# Fitting a minibinder to an acidic face of TsaE

A tyrosine sits on a surface loop of TsaE, a tRNA threonylcarbamoyladenosine biosynthesis protein, here from Alphaproteobacteria. Beside it lie short strands and helices rich in glutamate. This site is the target for a helical minibinder of 94 residues. All structures and binding effects described here are computed, and nothing has been measured.

Target sequence: MSARTLDLADTAAAEAFGARLAARLKPGDAVLLSGDLGAGKTTLARAVIAALTGERDVPSPTYTLVQTYETGSGVELLHADLYRVEDEGELEELGLHEAFADAIVLVEWPDRLAERPENRLEIDLETLPGDGRRVRLTGSGSWERRLSDV

Starting binder: MSEETERAFDEVLELMSGADPAVPRWLAWRRRSLRRALDRGDPGALEQVKRVERRVQRILALTNPDGRIDVAEVLRAFAELRRAVAAERRRRRR

Co-folded model of the target and the binder:
Amino acid sequence: MSARTLDLADTAAAEAFGARLAARLKPGDAVLLSGDLGAGKTTLARAVIAALTGERDVPSPTYTLVQTYETGSGVELLHADLYRVEDEGELEELGLHEAFADAIVLVEWPDRLAERPENRLEIDLETLPGDGRRVRLTGSGSWERRLSDV
Amino acid sequence: MSEETERAFDEVLELMSGADPAVPRWLAWRRRSLRRALDRGDPGALEQVKRVERRVQRILALTNPDGRIDVAEVLRAFAELRRAVAAERRRRRR
Repeated sequence: MSARTLDLADTAAAEAFGARLAARLKPGDAVLLSGDLGAGKTTLARAVIAALTGERDVPSPTYTLVQTYETGSGVELLHADLYRVEDEGELEELGLHEAFADAIVLVEWPDRLAERPENRLEIDLETLPGDGRRVRLTGSGSWERRLSDV
Repeated sequence: MSEETERAFDEVLELMSGADPAVPRWLAWRRRSLRRALDRGDPGALEQVKRVERRVQRILALTNPDGRIDVAEVLRAFAELRRAVAAERRRRRR
């Protein structure tokens, strides 16, 4: 594993970071978003989705717990919010195991995963005074080498 | 993926077309995932269908206002899909 820490001054910087991250993502990448409620996980996920797909109005997943998108290059993108997952059987039904192999997957609340994918970028968001964010990045699998690119 | 399997999945999508729009989108993705699994000869393809079916059953238990989606027909369509996938797997082993 490799690790980096960045401080982002405001929401605009966080959105710009999301766009830079999106430019590095490819099929097989999983981005696991952690942090307290209000730390900016959904804002970052939406920035990535907008950069890859042009979709600006990104509804929260409700019944499937997963929203699906097709990127401009034809690659599939999934956004999962696991906050409401109750058990392992429900988790298995979502199809994330298959998605981790074939798609770009953004996961909020990844502690609910039974197993984390080997090829992953973990992002932990912490609020700072003045609307800033501290971003801790941990890269596993291919991301061990790629972390410096973000 | 065989024509038989594609037609069986078409029926699932048609029956679920009145659900919350996120559901047909998710099913379309699951169809593409199933197609890739079958094209690769993945032994887990049948289990994927069973998981999709269970998720749809949970969704319909939570939200099927006015009973607009015919649950019995959905279950019948999934039984057909499972049979089609099983038959396709047998042919590929040959």

The binder's second helix lays Trp26 and Trp29 against the target's strands and the stretch around Leu94, while its third helix points arginines at the glutamates. Each trial makes swaps in the binder and is compared with the parent sequence, the best design up to that point.

## Trial 1: V52A

Val52, in the binder's third helix, has no lasting contact with the target. With alanine there, predicted affinity rises, and V52A joins the parent sequence. Ala52 makes no steady contact either, but nearby Arg55 gains a hydrogen bond to the backbone of target Thr64. The smaller side chain may let the helix settle differently.

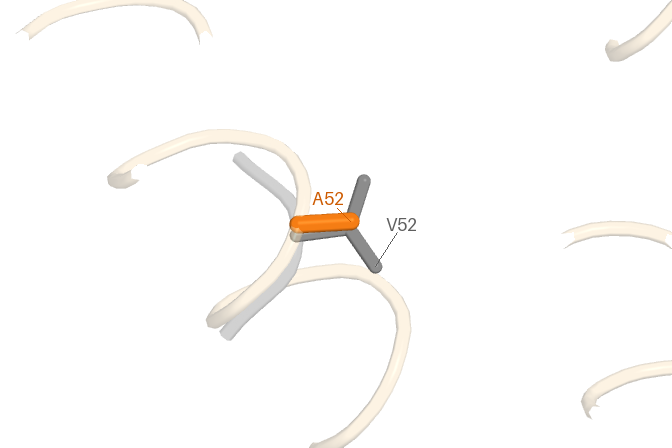
V52A, with no target residue close enough to draw; close-ups show old side chains in gray, new ones in orange and target residues in blue. Dashes in these pictures mark polar contacts in a single prediction; only those that persist from model to model count as bonds in the text.

## Trial 2: V23Y + S33A + R55Q + I59V

Binder Val23 and Ser33 graze target Thr64 and Glu98, respectively, and Ile59 rests on Tyr63. Arg55 hydrogen-bonds to the target backbone at Tyr63 and Thr64, lies against Leu65, Glu93 and Leu94, and forms a salt bridge with Glu90.

Computed binding drops sharply, and no reliable complex emerges. Losing so well-connected an arginine is a plausible cause, though the swaps cannot be separated.

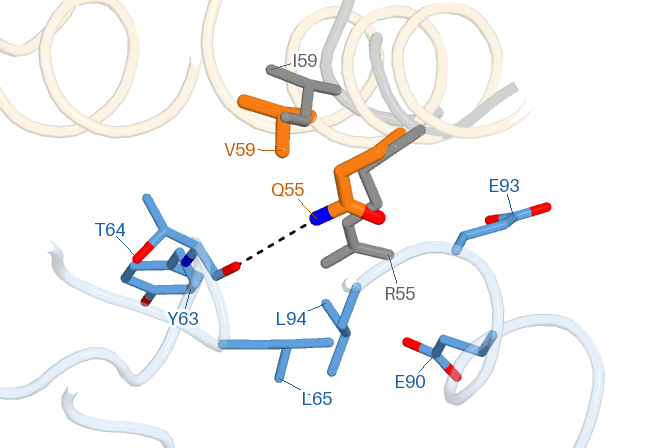
R55Q and I59V beside target Tyr63, Thr64, Glu90 and Glu93.

## Trial 3: A22S + R58Y

Binder Ala22 brushes target Thr64 and Gln67, while Arg58 lies against Glu90 and Glu93, pairing with the latter's charge. The modelled interaction gets much weaker. Ser22 makes only glancing contacts, Tyr58 hardly reaches Glu90, and Arg55 loses its bond to Thr64. Removing a positive charge among glutamates may be the problem, but A22S could contribute.

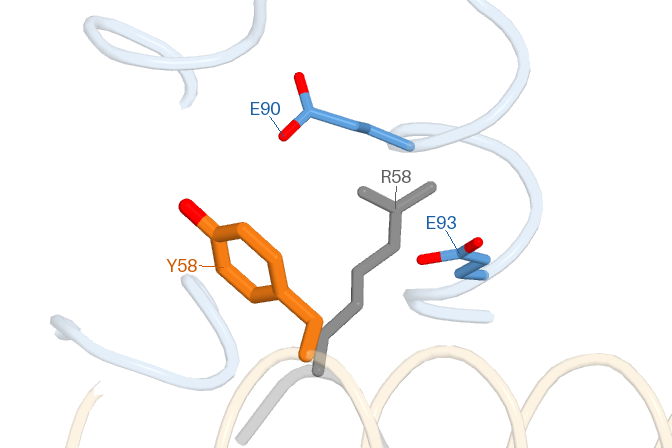
R58Y with target Glu90 and Glu93.

## Trial 4: R55I + R58Q

Both arginines face target Glu90 and Glu93, and Arg55 also binds the backbone of the Tyr63 loop. The variant is predicted to bind far more weakly, with no dependable placement. Neither replacement is charged, and isoleucine's side chain cannot donate hydrogen bonds, which probably leaves this patch poorly matched.

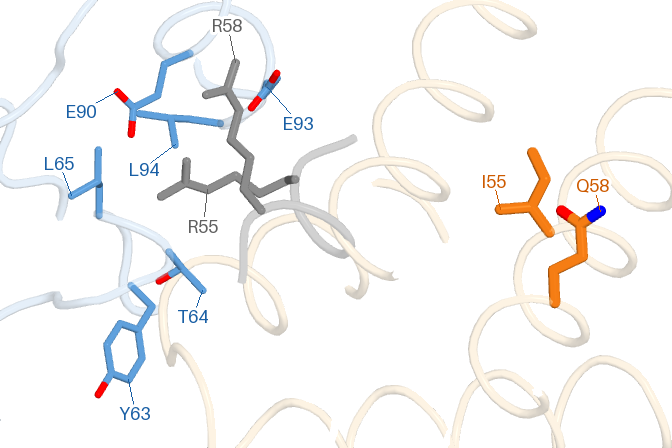
R55I and R58Q, laid onto the parent's pose, near target Tyr63, Glu90 and Glu93.

## Trial 5: R30K

Arg30, in the binder's second helix, donates a hydrogen bond to the backbone of target Glu93. Predicted affinity falls steeply with lysine, and the complex becomes uncertain. Since the charge is unchanged, the position seems to need arginine's reach or its flat, hydrogen-bonding guanidinium tip.

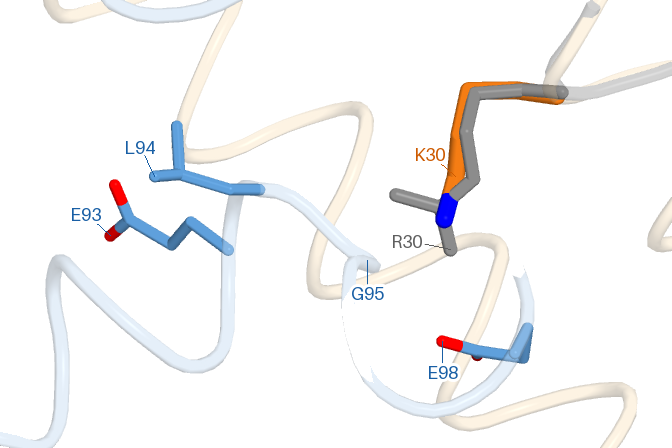
R30K beside target Glu93, Leu94, Gly95 and Glu98.

## Trial 6: R36K

Binder Arg36 forms salt bridges with target Glu76 and Asp102 and leans on the latter. Computed binding stays about level, and the parent sequence is kept. Lys36 only skims Asp102, and binder Arg54 loses its bridge to Glu93. Those pairings appear dispensable here, perhaps because a nearby positive charge is enough.

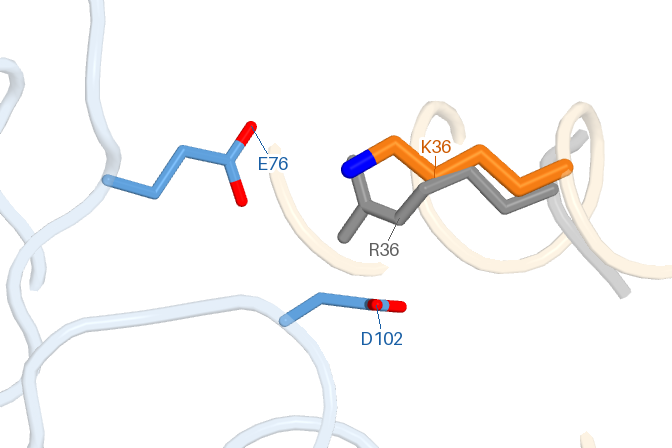
R36K with target Glu76 and Asp102.

## Trial 7: R51K

In the binder's third helix, Arg51 rests against target Glu92 and pairs with it. The swap leaves predicted affinity essentially unchanged and is not adopted. Lys51 still lies on Glu92 but bridges to Glu98 instead. With alternative acidic partners in reach, either flexible cation can apparently serve.

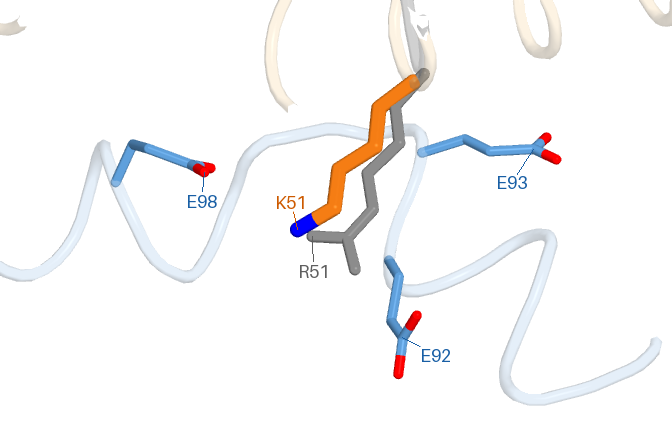
R51K among target Glu92, Glu93 and Glu98.

## Trial 8: R55E

Binder Arg55 links the backbone of the target's Tyr63 loop to Glu90. With glutamate in its place, the modelled interaction is far weaker and has no trustworthy geometry. This single swap shows that the position matters: a carboxylate cannot donate those hydrogen bonds and is likely repelled by Glu90 and Glu93.

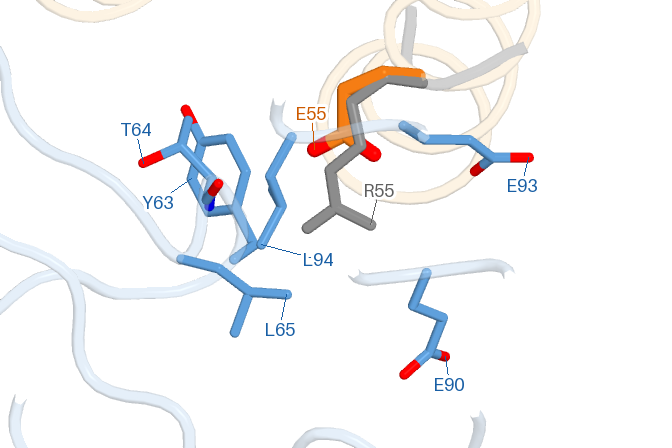
R55E near target Tyr63, Thr64, Glu90 and Glu93.

## Trial 9: W29T

Binder Trp29 covers target Thr68, Glu76, Leu78, Gly95 and Ala99, and hydrogen-bonds to Glu76. Computed binding goes down a long way, leaving no convincing complex. Threonine is probably too small to span this partly nonpolar patch between strands and helix.

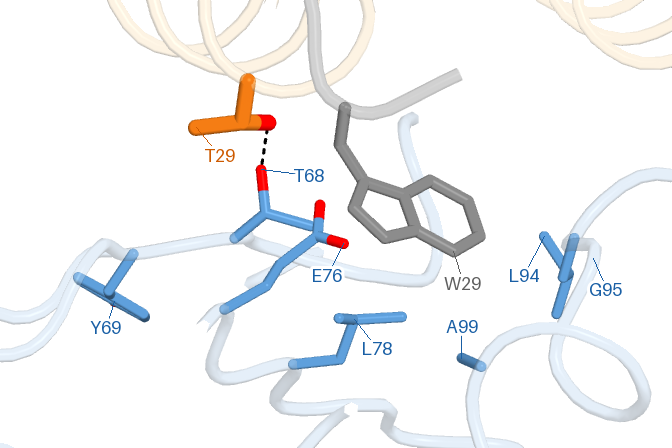
W29T with target Thr68, Glu76, Leu78, Gly95 and Ala99.

## Trial 10: D20A + R36W

Asp20, in a binder loop, just touches target Tyr63, and Arg36 pairs with Glu76 and Asp102. This design is predicted to bind much more weakly and cannot be placed reliably. Unlike the tolerated lysine, tryptophan brings bulk and no charge to position 36, although D20A may share responsibility.

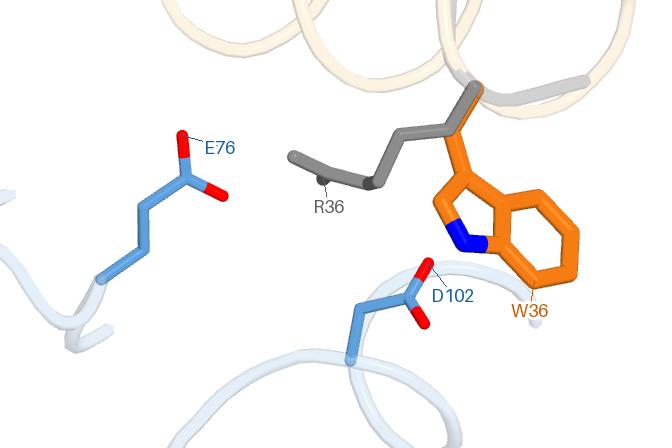
R36W, laid onto the parent's pose, beside target Glu76 and Asp102.

## Trial 11: R55H + R58A

Binder Arg55 bridges to target Glu90 and the loop backbone, and Arg58 to Glu93. Predicted affinity plunges, with no clear binding arrangement. Histidine is shorter and mostly neutral, and alanine offers no polar group, so the glutamates presumably go uncompensated.

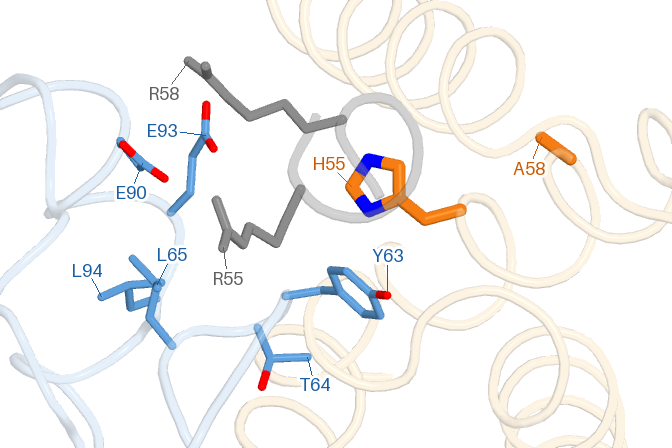
R55H and R58A, laid onto the parent's pose, near target Tyr63, Glu90 and Glu93.

## Trial 12: R25H + W29L + R30V + R55M

Binder Arg25 pairs with target Glu55, hydrogen-bonds to Thr68 and lies on Tyr69. Trp29 covers the Leu78 patch, while Arg30 and Arg55 bond to the target's backbone. The modelled interaction weakens greatly, and no credible complex forms. Positions 29, 30 and 55 have each proved sensitive alone, so several causes are possible.

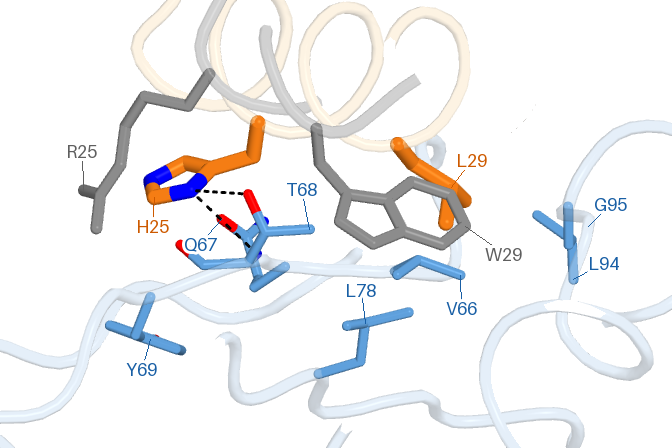
W29L and R25H beside target Thr68, Tyr69, Leu78 and Leu94.

## Trial 13: R54G

Binder Arg54 lies along target Glu93 and forms a salt bridge with it. Computed binding goes down heavily. Gly54 scarcely meets Glu93, and Arg51 stops resting on Glu92. That bridge vanished harmlessly in trial 6, so the cost may instead come from lost packing, lost charge or glycine loosening the helix.

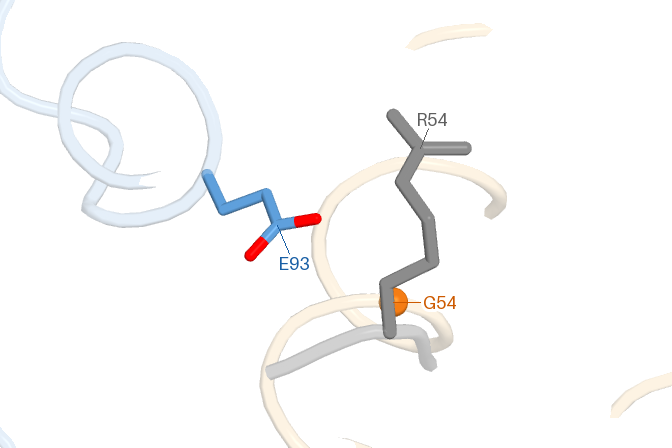
R54G with target Glu93.

## Trial 14: D20E + R32W + R36T + Q48E

Binder Asp20 grazes target Tyr63, Arg32 pairs with Glu76, Arg36 with Glu76 and Asp102, and Gln48 rests on Glu98. Predicted affinity is far lower, and the binder's placement is uncertain. Together the swaps remove positive charge and add negative charge opposite an acidic surface, a likely mismatch that cannot be pinned on any one of them.

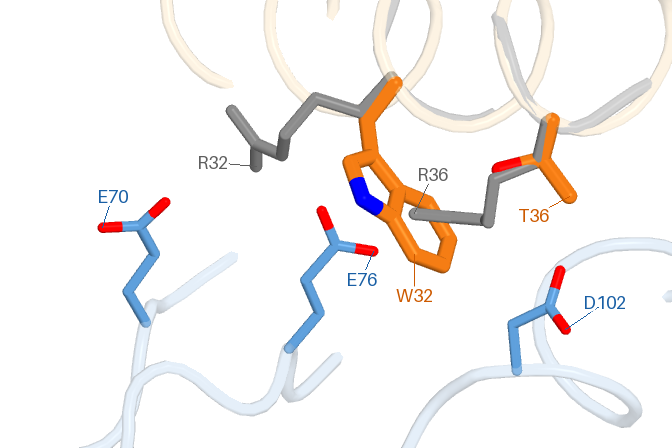
R32W and R36T, laid onto the parent's pose, near target Glu70, Glu76 and Asp102.

## Trial 15: R36Y + R58L

These binder arginines serve separate acidic patches, Arg36 at target Glu76 and Asp102, and Arg58 at Glu90 and Glu93. A much weaker modelled interaction results, without a dependable structure. Neither tyrosine nor leucine can form a salt bridge, so either patch, or both, may suffer.

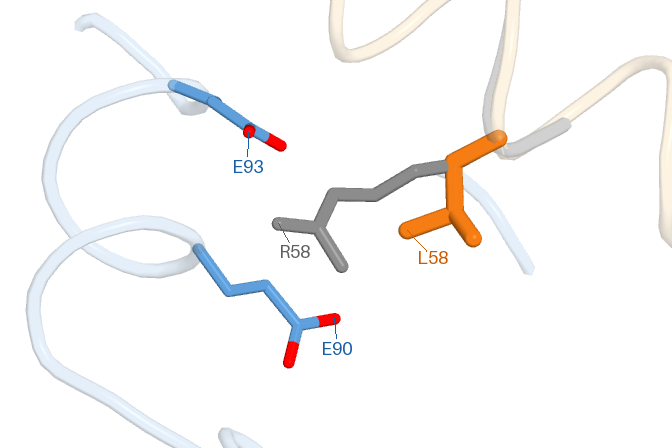
R58L, laid onto the parent's pose, with target Glu90 and Glu93.

## Trial 16: R55H

Here only binder Arg55 changes, the residue that bonds to the target backbone at Tyr63 and Thr64 and pairs with Glu90. The design is predicted to bind far more weakly. His55 makes just faint contact with Thr64, Glu93 and Leu94. Like the other replacements tried here, it lacks arginine's combination of length, charge and hydrogen-bond donors, which this spot seems to require.

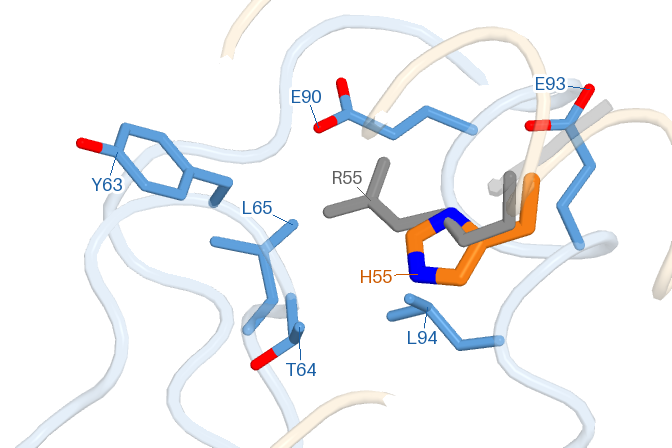
R55H near target Thr64, Glu90, Glu93 and Leu94.

## Trial 17: A22V + R25S + A28G + R82K

Binder Ala22 lightly touches target Thr64 and Gln67, and Arg25 engages Glu55, Thr68 and Tyr69. Ala28 and Arg82, the latter in the fourth helix, make no steady target contact.

Computed binding goes up, and all four swaps enter the parent sequence. Val22 now packs against Thr64 and Gln67. Ser25 gives up Glu55 and Tyr69 but keeps the backbone hydrogen bonds with Thr68 and adds one to its side chain. Gly28 and Lys82 remain out of contact. A closer fit along the target strand may explain the gain, though no swap is tested alone.

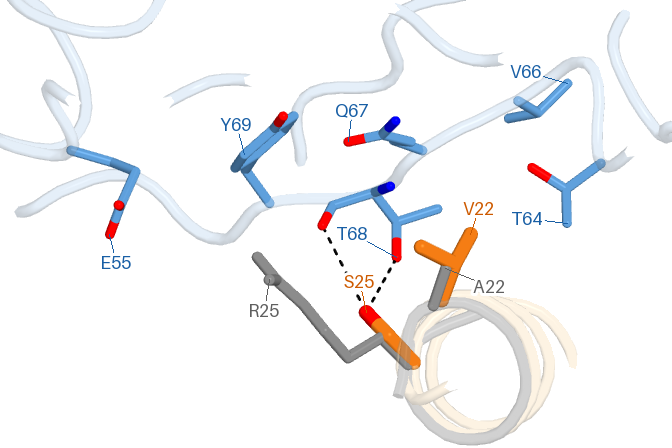
R25S and A22V with target Glu55, Thr64, Gln67, Thr68 and Tyr69.

## Trial 18: P21E + P24L

Both prolines lie near the start of the binder's second helix, and neither stays in contact with the target. The modelled interaction gets stronger, and both swaps are kept. The new residues make no steady contact either. Elsewhere, binder Val23 settles on Tyr63, Arg55 gains a salt bridge with Glu93, and Trp29 loses its hydrogen bond to Glu76. Replacing proline frees backbone amides and may let the helix adjust, but the contacts do not establish the cause.

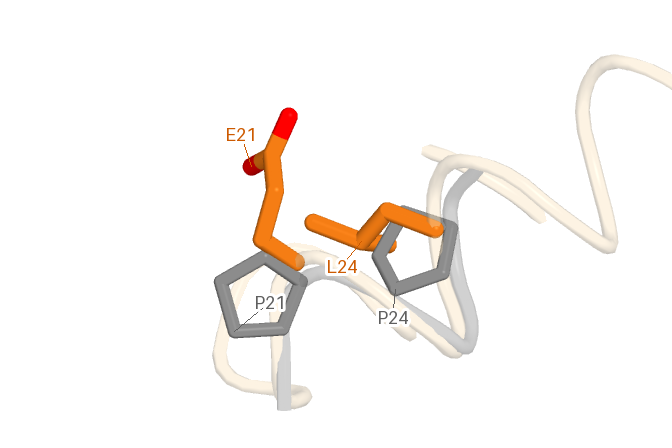
P21E and P24L, with no target residue close enough to draw.

## What this target wants from a binder

The best design overall comes from trial 18 and carries P21E + A22V + P24L + R25S + A28G + V52A + R82K. It is predicted to bind much more tightly than the starting binder, with a confidently modelled interface.

Final binder: MSEETERAFDEVLELMSGADEVVLSWLGWRRRSLRRALDRGDPGALEQVKRAERRVQRILALTNPDGRIDVAEVLRAFAELKRAVAAERRRRRR

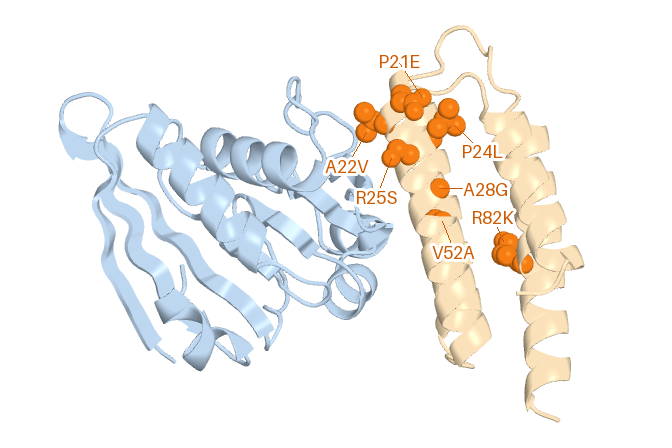
The final complex, with the target in pale blue, the binder in pale orange and side chains that differ from the start as orange spheres.

The predictions favor a large aromatic side chain at binder position 29, over target Leu78 and Gly95. Trp26 packs alongside on Val66, Thr68 and Leu94, though it is never varied. Compact Val22 and Ser25 appear to suit the strand around Gln67 and Thr68, with Val23 against Tyr63.

Around that core, the models favor positive charge. Binder position 55 wants arginine, linking the target's loop backbone to Glu90 and Glu93. So does position 30, which ends up paired with Glu98. Arg54 is worth keeping, as are Arg32 and Arg58, although those two are only changed alongside other swaps. Positions 36 and 51 accept lysine. Residues without direct contacts also deserve attention, including a small side chain at 52 and alternatives to proline at 21 and 24.

The predictions argue against shrinking Trp29, putting glycine at 54, assuming lysine can always replace arginine, and placing neutral or acidic side chains where the binder's arginines meet the target's central glutamates.